The target is the bacterial NAD-capped RNA hydrolase NudC: MTQIAYWILRAEHRLLTVAGDDAGSVFPSGLAGDFGPPENALHIGELNGRPCYAADVVQHPDLPGSEATPLRNIFLLAGHESFALAGRATQLLDWQNNHRFCGKCGTPTARKPDELAMHCPNCGLLAYPRISPAVMVLVRDGDKLLLSRSPHFKPGVFSALAGFVEAGETLEACAVREVREEVGIEIANLSYFHSQPWPFPNSLMVAFFADYAGGTITPDPNEIEAANWFHLDALPLLPEPISISRRLIEAAVAQHESRARTPDI

The starting binder is a nanobody: QVQLQESGGGLVQAGGSLRLSCAASGNIFEYNIMGWYRQAPGKEREFVAGIEDDDTYYADSVKGRFTISRDNAKNTVYLQMNSLKPEDTAVYYCAAFPGFLRYGYWGQGTQVTVSS

Predicted starting complex, target first:
């Protein structure tokens, strides 16, 4: 690497941040030799027209005005683009560290030069970065939303129904299964809302609206503390705004208010 | 993969104290709910304590006796258990719940046995 680049450097679960440059980056810039051996560095993307690399270091370099910053704080410091790069960096560094040895035969692996894969030189096994998809489903019945809580939620907080996709499932089948298993409700008219990478540690949240199509709320007592229909004007405490569940619920409220001002013809 | 590893379990007399630790590999503690569950023999797994950001909350059966805390720099969650009772005997599980999922990442558990 012979070009000045931005570097996402990690030590002790913290990312090195600096005062922003003229382009506003909070990541340090320099040559690979400025920050240690480049052999475990990963190309993460580009930022402000420069390449961006990530690496684990034993300790952060002592740079004037630098701080060791948790991943969650990058969003507040530098916005969506920097947070997306930092999240990607963290996931890929963890993936690299967790696959240093072949899972089949135990031989030390090497990073494949032409794709993000750890390669076993002995048996040929390839290990790719893991992304764990989960669905989130907001079930609507007129002006009511189906929300639930588990015992581990902050007291009073309710969210849309959610669960991990299992091997062999489509996203749609997962949505139907999760709602049925958790609260005994049938749904129809599944409609994609948005997705959210959740790099804590490697989830992909995929959010849907759905319509109530039958059944009576019957919470799974092993997993659900409470589940109810809530009127759009009397919602419980909700997740924090960064959560896609919060955004999904807010979108439902906005759609209802728009329909109320301009009734269906 | 994400790994959660509990430690600090053991045998203790009633009225005693234990501190459980849960160390994670990876950046699992940020923006996730972290918690402790327990399962006594022949019983369902039950919630013990949870933490989200600086907010802590507890099952009624442990309020005032147990304290959950975390150290994000060490990627570790703690459960301080005081005034232990024989009914606290269980396998204690640390868990992380991304995005308000009911299912999350679970540790293998640590045994706590409280003798009378």
């Amino acid at each position: 690497m012979t070009q000045i680049a931005y570097w996402i450097l990690r030590a002790e679960h913290r990312l090195l941040t600096v005062a922003g440059d003229d382009a506003g980056s909070v990541f340090p810039s320099g040559l690979a030799g400025d920050f240690g051996p480049p052999e475990n560095a990963l190309h993460i993307g580009e930022l402000n027209g420069r390449p961006c690399y990530a690496a684990d270091v034993v300790q952060h370099p002592d740079l004037p005005g630098s701080e060791a910053t948790p991943l969650r704080n990058i969003f507040l410091l530098a916005g969506h683009e920097s947070f997306a790069l930092a999240g990607r960096a963290t996931q890929l560094l963890d993936w690299q560290n967790n696959h240093r040895f072949c899972g089949k035969c135990g031989t030390p692996t090497a990073r494949k030069p032409d794709e993000l894969a750890m390669h076993c030189p002995n048996c040929g096994l390839l290990a790719y970065p893991r992304i764990s998809p989960a669905v989130m489903v907001l079930v609507r019945d007129g002006d009511k939303l189906l929300l639930s809580r588990s015992p581990h939620f902050k007291p009073g907080v309710f969210s849309a129904l959610a669960g991990f996709v299992e091997a062999g499932e489509t996203l749609e089948a997962c949505a139907v299964r999760e709602v049925r298993e958790e609260v005994g409700i049938e749904i129809a008219n599944l409609s994609y809302f948005h997705s959210q990478p959740w790099p804590f540690p490697n989830s992909l949240m995929v959010a849907f609206f759905a319509d109530y199509a039958g059944g009576t709320i019957t919470p799974d007592p092993n997993e659900i503390e409470a589940a109810n229909w809530f009127h759009l004007d009397a919602l419980p405490l909700l997740p924090e705004p960064i959560s896609i569940s919060r955004r999904l619920i807010e979108a439902a409220v906005a759609q209802h208010e728009s329909r109320a001002r301009t009734p269906d013809i | 993969q994400v790994q959660l590893q509990e430690s600090g379990g053991g045998l203790v007399q009633a009225g005693g104290s234990l501190r459980l630790s849960c160390a994670a590999s990876g950046n699992i503690f940020e923006y996730n709910i972290m918690g402790w569950y327990r399962q006594a023999p022949g019983k369902e797994r039950e919630f013990v304590a949870g933490i989200e950001d600086d907010d802590t909350y507890y099952a009624d059966s442990v309020k005032g006796r147990f304290t959950i805390s975390r150290d994000n720099a060490k990627n570790t969650v703690y459960l301080q258990m005081n005034s232990l009772k024989p009914e606290d005997t269980a396998v204690y599980y640390c868990a992380a719940f991304p995005g308000f999922l009911r299912y999350g990442y679970w540790g293998q558990g640590t045994q706590v046995t409280v003798s009378s």

The site combines a hydrophobic surface (target Phe164, Trp198, Phe200, Pro201 and Met205), a loop bearing His152, Phe153 and Lys154, and an acidic cluster (Glu178, Glu181, Glu182 and Glu223). The nanobody meets it with all three CDR loops and some framework residues. Numbering runs sequentially along each chain rather than following an antibody scheme.

All structures and binding outcomes here are computed, and none has been tested by experiment. Each trial makes substitutions in the template, the best nanobody so far, and is compared with it.

## Trial 1: positions 28 and 103

Changing Ile28 to Met in CDR1 and Tyr103 to His in CDR3 is predicted to improve binding. Met28 lies against target Pro201, as isoleucine did. His103 still touches target Glu223 but lacks the tyrosine's hydrogen bond, and binder Tyr105 loses its bond to target Asn202. These contacts do not explain the gain, and neither substitution can be credited alone. Both enter the template.

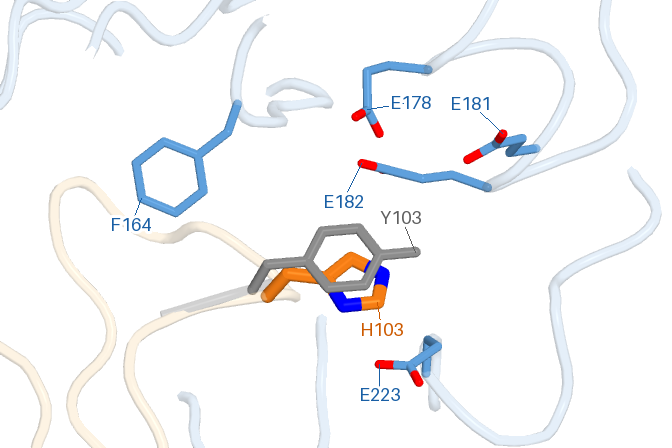
Tyr103 to His, with the old side chain gray, the new one orange, and target residues including Phe164 and Glu223 blue. Each close-up shows one of several predicted models, with close polar atoms joined by dashes; some don't hold up in repeat predictions, and the text doesn't count them.

## Trial 2: positions 100 and 102

With Phe100 to Ala and Arg102 to Gln, both in CDR3, predicted affinity falls sharply, and the nanobody cannot be placed reliably. Phe100 rested on target Phe153, Ser159 and Pro239, while Arg102 formed salt bridges with target Glu181 and Glu182. Losing either the ring or the charge could be responsible.

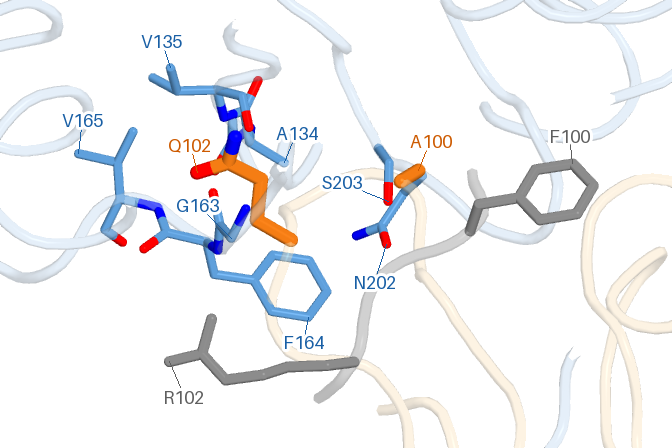
Arg102 to Gln and Phe100 to Ala, laid onto the template's pose, with target Ala134, Gly163 and Phe164.

## Trial 3: position 100

Phe100 to Gly is predicted to impair binding. A backbone hydrogen bond to target His152 replaces the ring's packing, and neighboring binder Leu101 loses contact with target Ala134. Glycine probably leaves a gap and loosens CDR3.

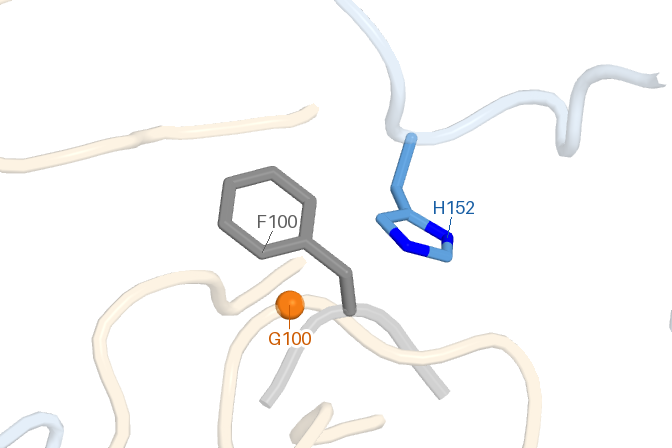
Phe100 to Gly near target His152, with the old binder laid onto the new pose.

## Trial 4: position 104

Replacing CDR3 Gly104 with Trp is predicted to be very harmful. Glycine only grazes target Phe164, and the variant has no dependable binding arrangement. The indole may not fit, or the loop may need a backbone conformation that favors glycine.

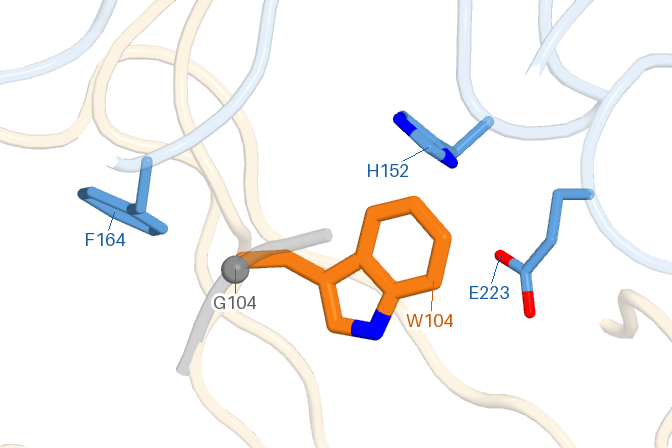
Gly104 to Trp, laid onto the template's pose, with target His152, Phe164 and Glu223.

## Trial 5: position 100

When Phe100 changes to Thr, predicted affinity falls. Threonine touches the same three target residues and adds a hydrogen bond to Ser159, but binder Leu101 and Arg102 lose contact with target Gly163 and Ile224, respectively. The extra bond apparently cannot compensate for a ring's broad surface.

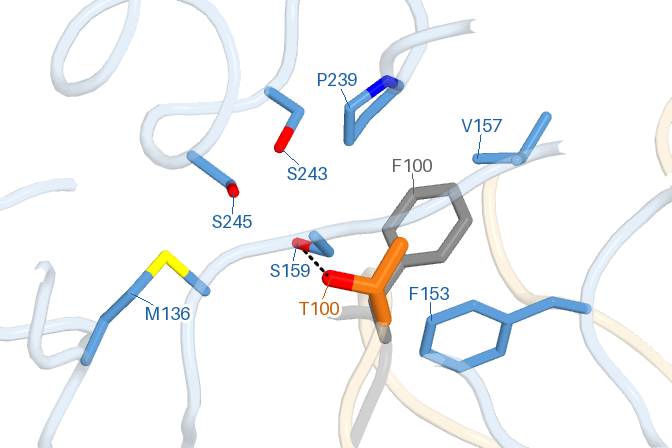
Phe100 to Thr, with target Phe153, Ser159 and Pro239.

## Trial 6: position 100

Substituting Phe100 with Tyr raises predicted affinity. The ring retains target Phe153, Ser159 and Pro239 as partners. Its hydroxyl may suit this partly polar pocket, although no new hydrogen bond appears. Elsewhere, binder Asp53 approaches the like-charged target Glu240, so the contacts leave the gain unexplained. Tyr100 joins the template.

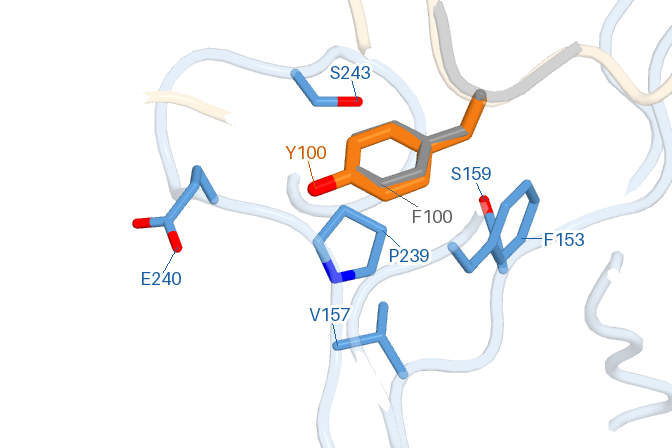
Phe100 to Tyr, with target Phe153, Ser159, Pro239 and Glu240.

## Trial 7: position 53

Asp53 to Val in CDR2 is predicted to be harmless, with no clear benefit. Aspartate forms a salt bridge with target Arg72 but also lies near target Glu240; valine merely brushes the arginine. Removing an attraction and a repulsion together may leave the balance unchanged. The template keeps Asp53.

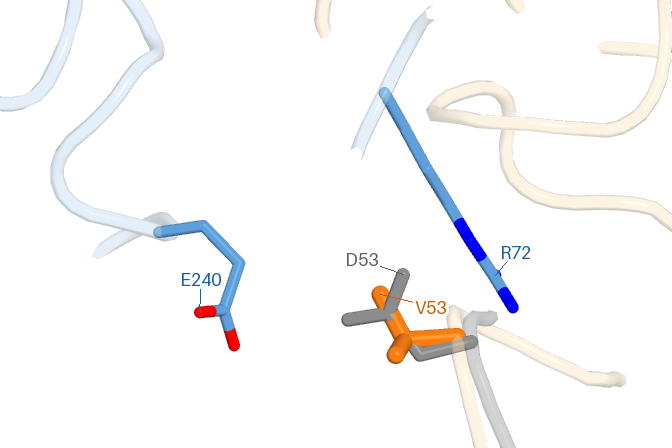
Asp53 to Val, with target Arg72 and Glu240.

## Trial 8: position 99

Changing CDR3 Gly99 to Glu is predicted to impair binding. Glycine makes only faint contact with target Met136, Trp198 and Met205, whereas glutamate presses against the latter two and hydrogen-bonds to target Ser243. Burying a carboxylate among hydrophobic side chains probably costs more than these contacts return.

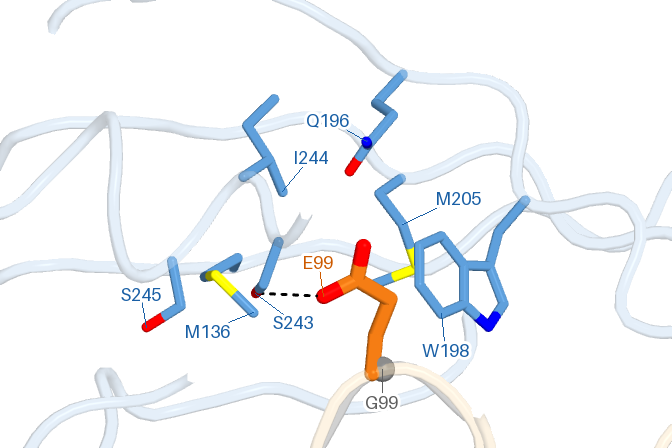
Gly99 to Glu, with target Met136, Trp198, Met205 and Ser243.

## Trial 9: positions 28 and 100

Predicted affinity falls steeply with Met28 to Ile and Tyr100 to Gly. The nanobody shifts, Ile28 has no lasting target contact, and Gly100 again trades ring packing for a backbone bond to target His152. New salt bridges from CDR2 to target Arg14 and Arg72 accompany lost packing on target Phe200 and Pro201. Trial 3 suggests that the glycine contributes, but the isoleucine's share is unknown.

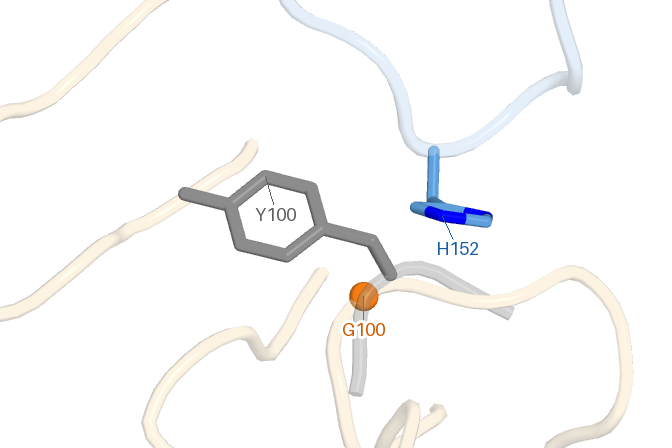
Tyr100 to Gly near target His152, with the old binder laid onto the new pose.

## Trial 10: positions 100 and 103

Together, Tyr100 to Val and His103 to Asn are predicted to impair binding severely, leaving the nanobody's placement uncertain. Tyr100 filled the pocket at target Phe153, while His103 only skims target Phe164 in this template. The missing ring at 100 is the likelier cause, given the threonine result, though asparagine may contribute.

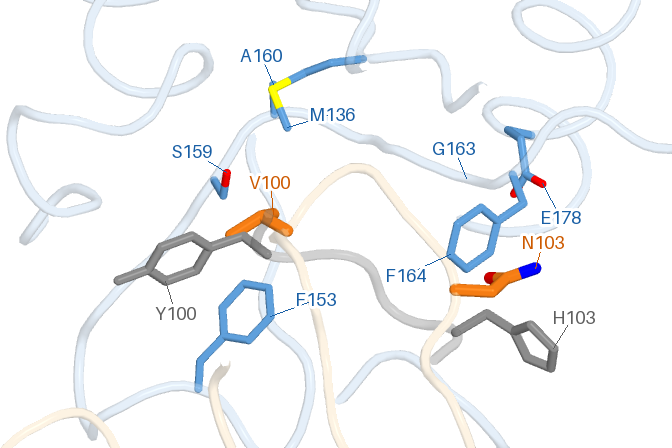
Tyr100 to Val and His103 to Asn, laid onto the template's pose, with target Phe153, Ser159 and Phe164.

## Trial 11: position 27

Asn27 to Tyr in CDR1 leaves predicted affinity essentially unchanged. Asparagine hydrogen-bonds to the backbone of target Pro199 and touches Phe200; tyrosine instead leans on target Asp94 and Pro201. The two sets of contacts seem comparable in value, and Asn27 stays.

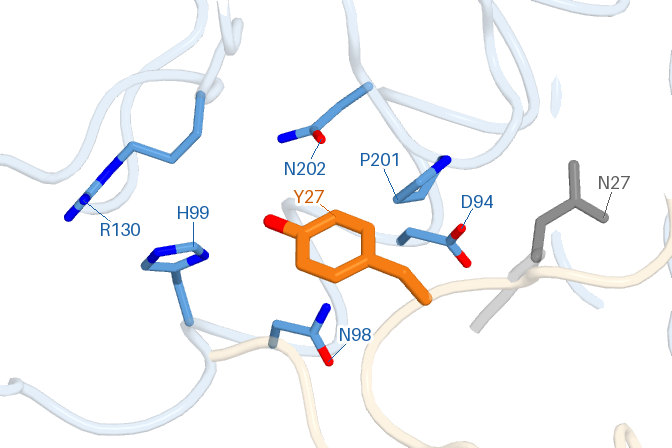
Asn27 to Tyr near target Asp94 and Pro201, with the old binder laid onto the new pose.

## Trial 12: position 97

Phe97 to Arg, at the base of CDR3, is predicted to be very harmful. Both side chains contact target His152, but the variant docks differently. Binder Phe97, Ile33, Tyr37 and Phe47 all meet that histidine in the template, and a flexible, charged side chain probably disturbs this largely aromatic cradle.

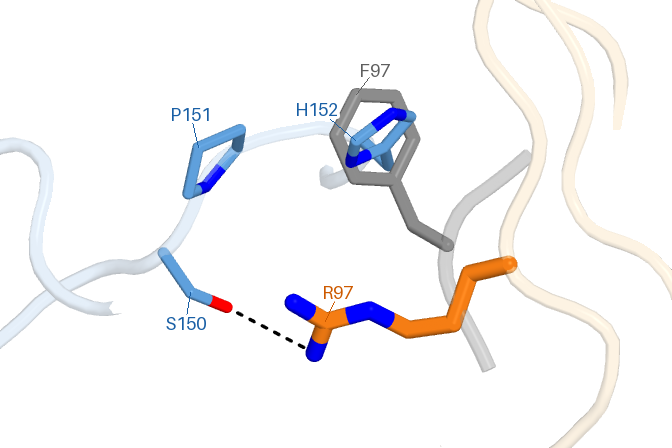
Phe97 to Arg near target Pro151 and His152, with the old binder laid onto the new pose.

## Trial 13: position 55

Replacing CDR2 Asp55 with Phe causes a large fall in predicted affinity, and no convincing complex emerges. Aspartate lies against target Lys154 and forms a salt bridge with it. Phenylalanine cannot supply that charge, and its bulk may also distort the CDR2 turn.

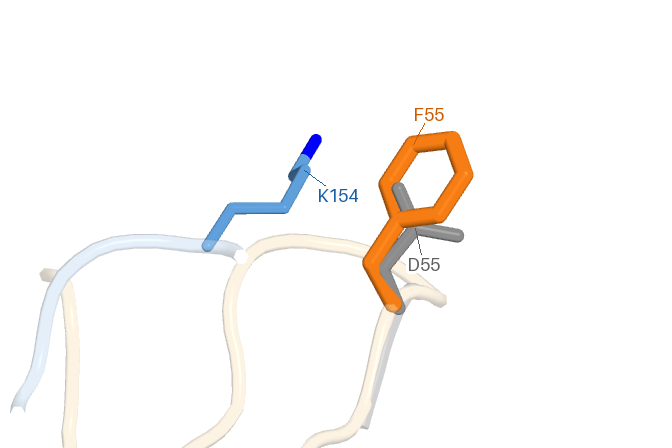
Asp55 to Phe, laid onto the template's pose, with target Lys154.

## Trial 14: positions 98 and 104

The CDR3 pair Pro98 to Tyr and Gly104 to Ile is predicted to impair binding greatly. Proline sat against target Phe164; tyrosine instead reaches target Phe200 and Pro201 and hydrogen-bonds to the Phe200 backbone. Ile104 finds no consistent partner, while binder Val2, Asn27 and Tyr31 lose packing on target Pro201, Phe200 and Trp198, respectively. Either substitution could reshape the loop at its neighbors' expense.

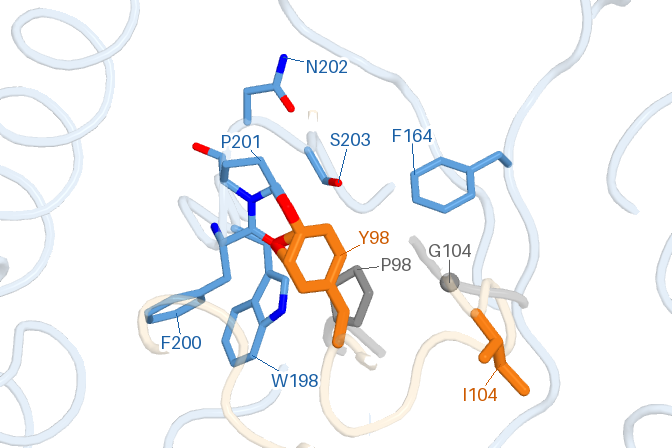
Pro98 to Tyr and Gly104 to Ile, with target Phe164, Trp198, Phe200 and Pro201.

## Trial 15: positions 26 and 101

With Gly26 to Asn in CDR1 and Leu101 to Lys in CDR3, predicted affinity falls heavily and the docking becomes unreliable. Gly26 has only glancing contact with target His13 and Asp94, but Leu101 nestles among target Ala134, Ala162, Gly163, Phe164 and Met205. A charge in that nonpolar pocket is the more plausible cause, although the two effects are not separated.

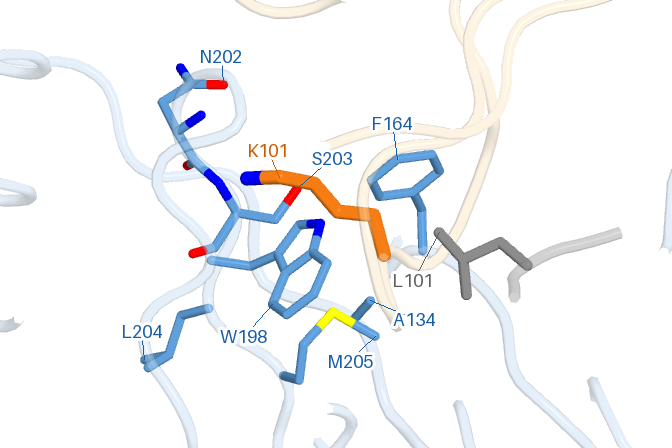
Leu101 to Lys, laid onto the template's pose, with target Ala134, Phe164 and Met205.

## What the target favors

The best design comes from trial 6 and carries Ile28 to Met, Phe100 to Tyr and Tyr103 to His. It is predicted to bind better than the starting nanobody, with a confidently modelled interface.

Its sequence is: QVQLQESGGGLVQAGGSLRLSCAASGNMFEYNIMGWYRQAPGKEREFVAGIEDDDTYYADSVKGRFTISRDNAKNTVYLQMNSLKPEDTAVYYCAAFPGYLRHGYWGQGTQVTVSS

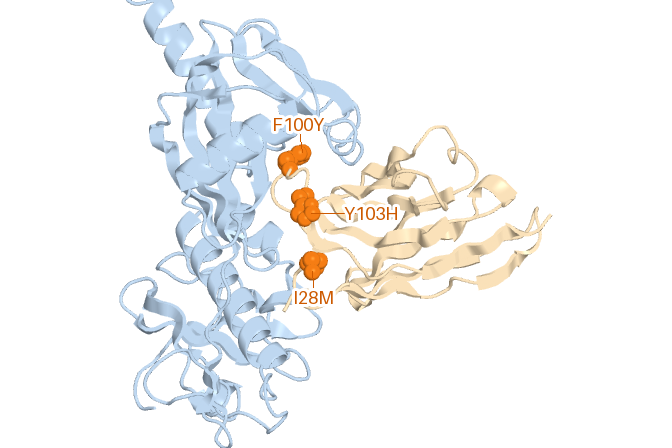
The final complex, with the target pale blue, the binder pale orange, and side chains that differ from the start as orange spheres.

The predictions favor an aromatic ring at binder position 100, preferably tyrosine, against target Phe153, Ser159 and Pro239. They also favor keeping Phe97 against target His152 and acidic Asp55 beside target Lys154. Nonpolar Leu101 suits the pocket at target Phe164 and Met205, and positive Arg102 suits the glutamate cluster, though each was changed only alongside another residue. Likewise, Met28 and His103 are supported as a pair.

Binder Glu30, Tyr31 and Asn32 cover target Arg72, Trp198 and Phe200, and Tyr57 lies along the His152 loop, but these positions remain untested. Positions 27 and 53 each tolerate the one alternative tried.

The predictions argue against small side chains at 100, a negative charge at 99, a positive charge at 97, and bulky replacements for Asp55 or Gly104. At this site, they favor preserving the existing packing and matched charges over gaining a hydrogen bond at their expense.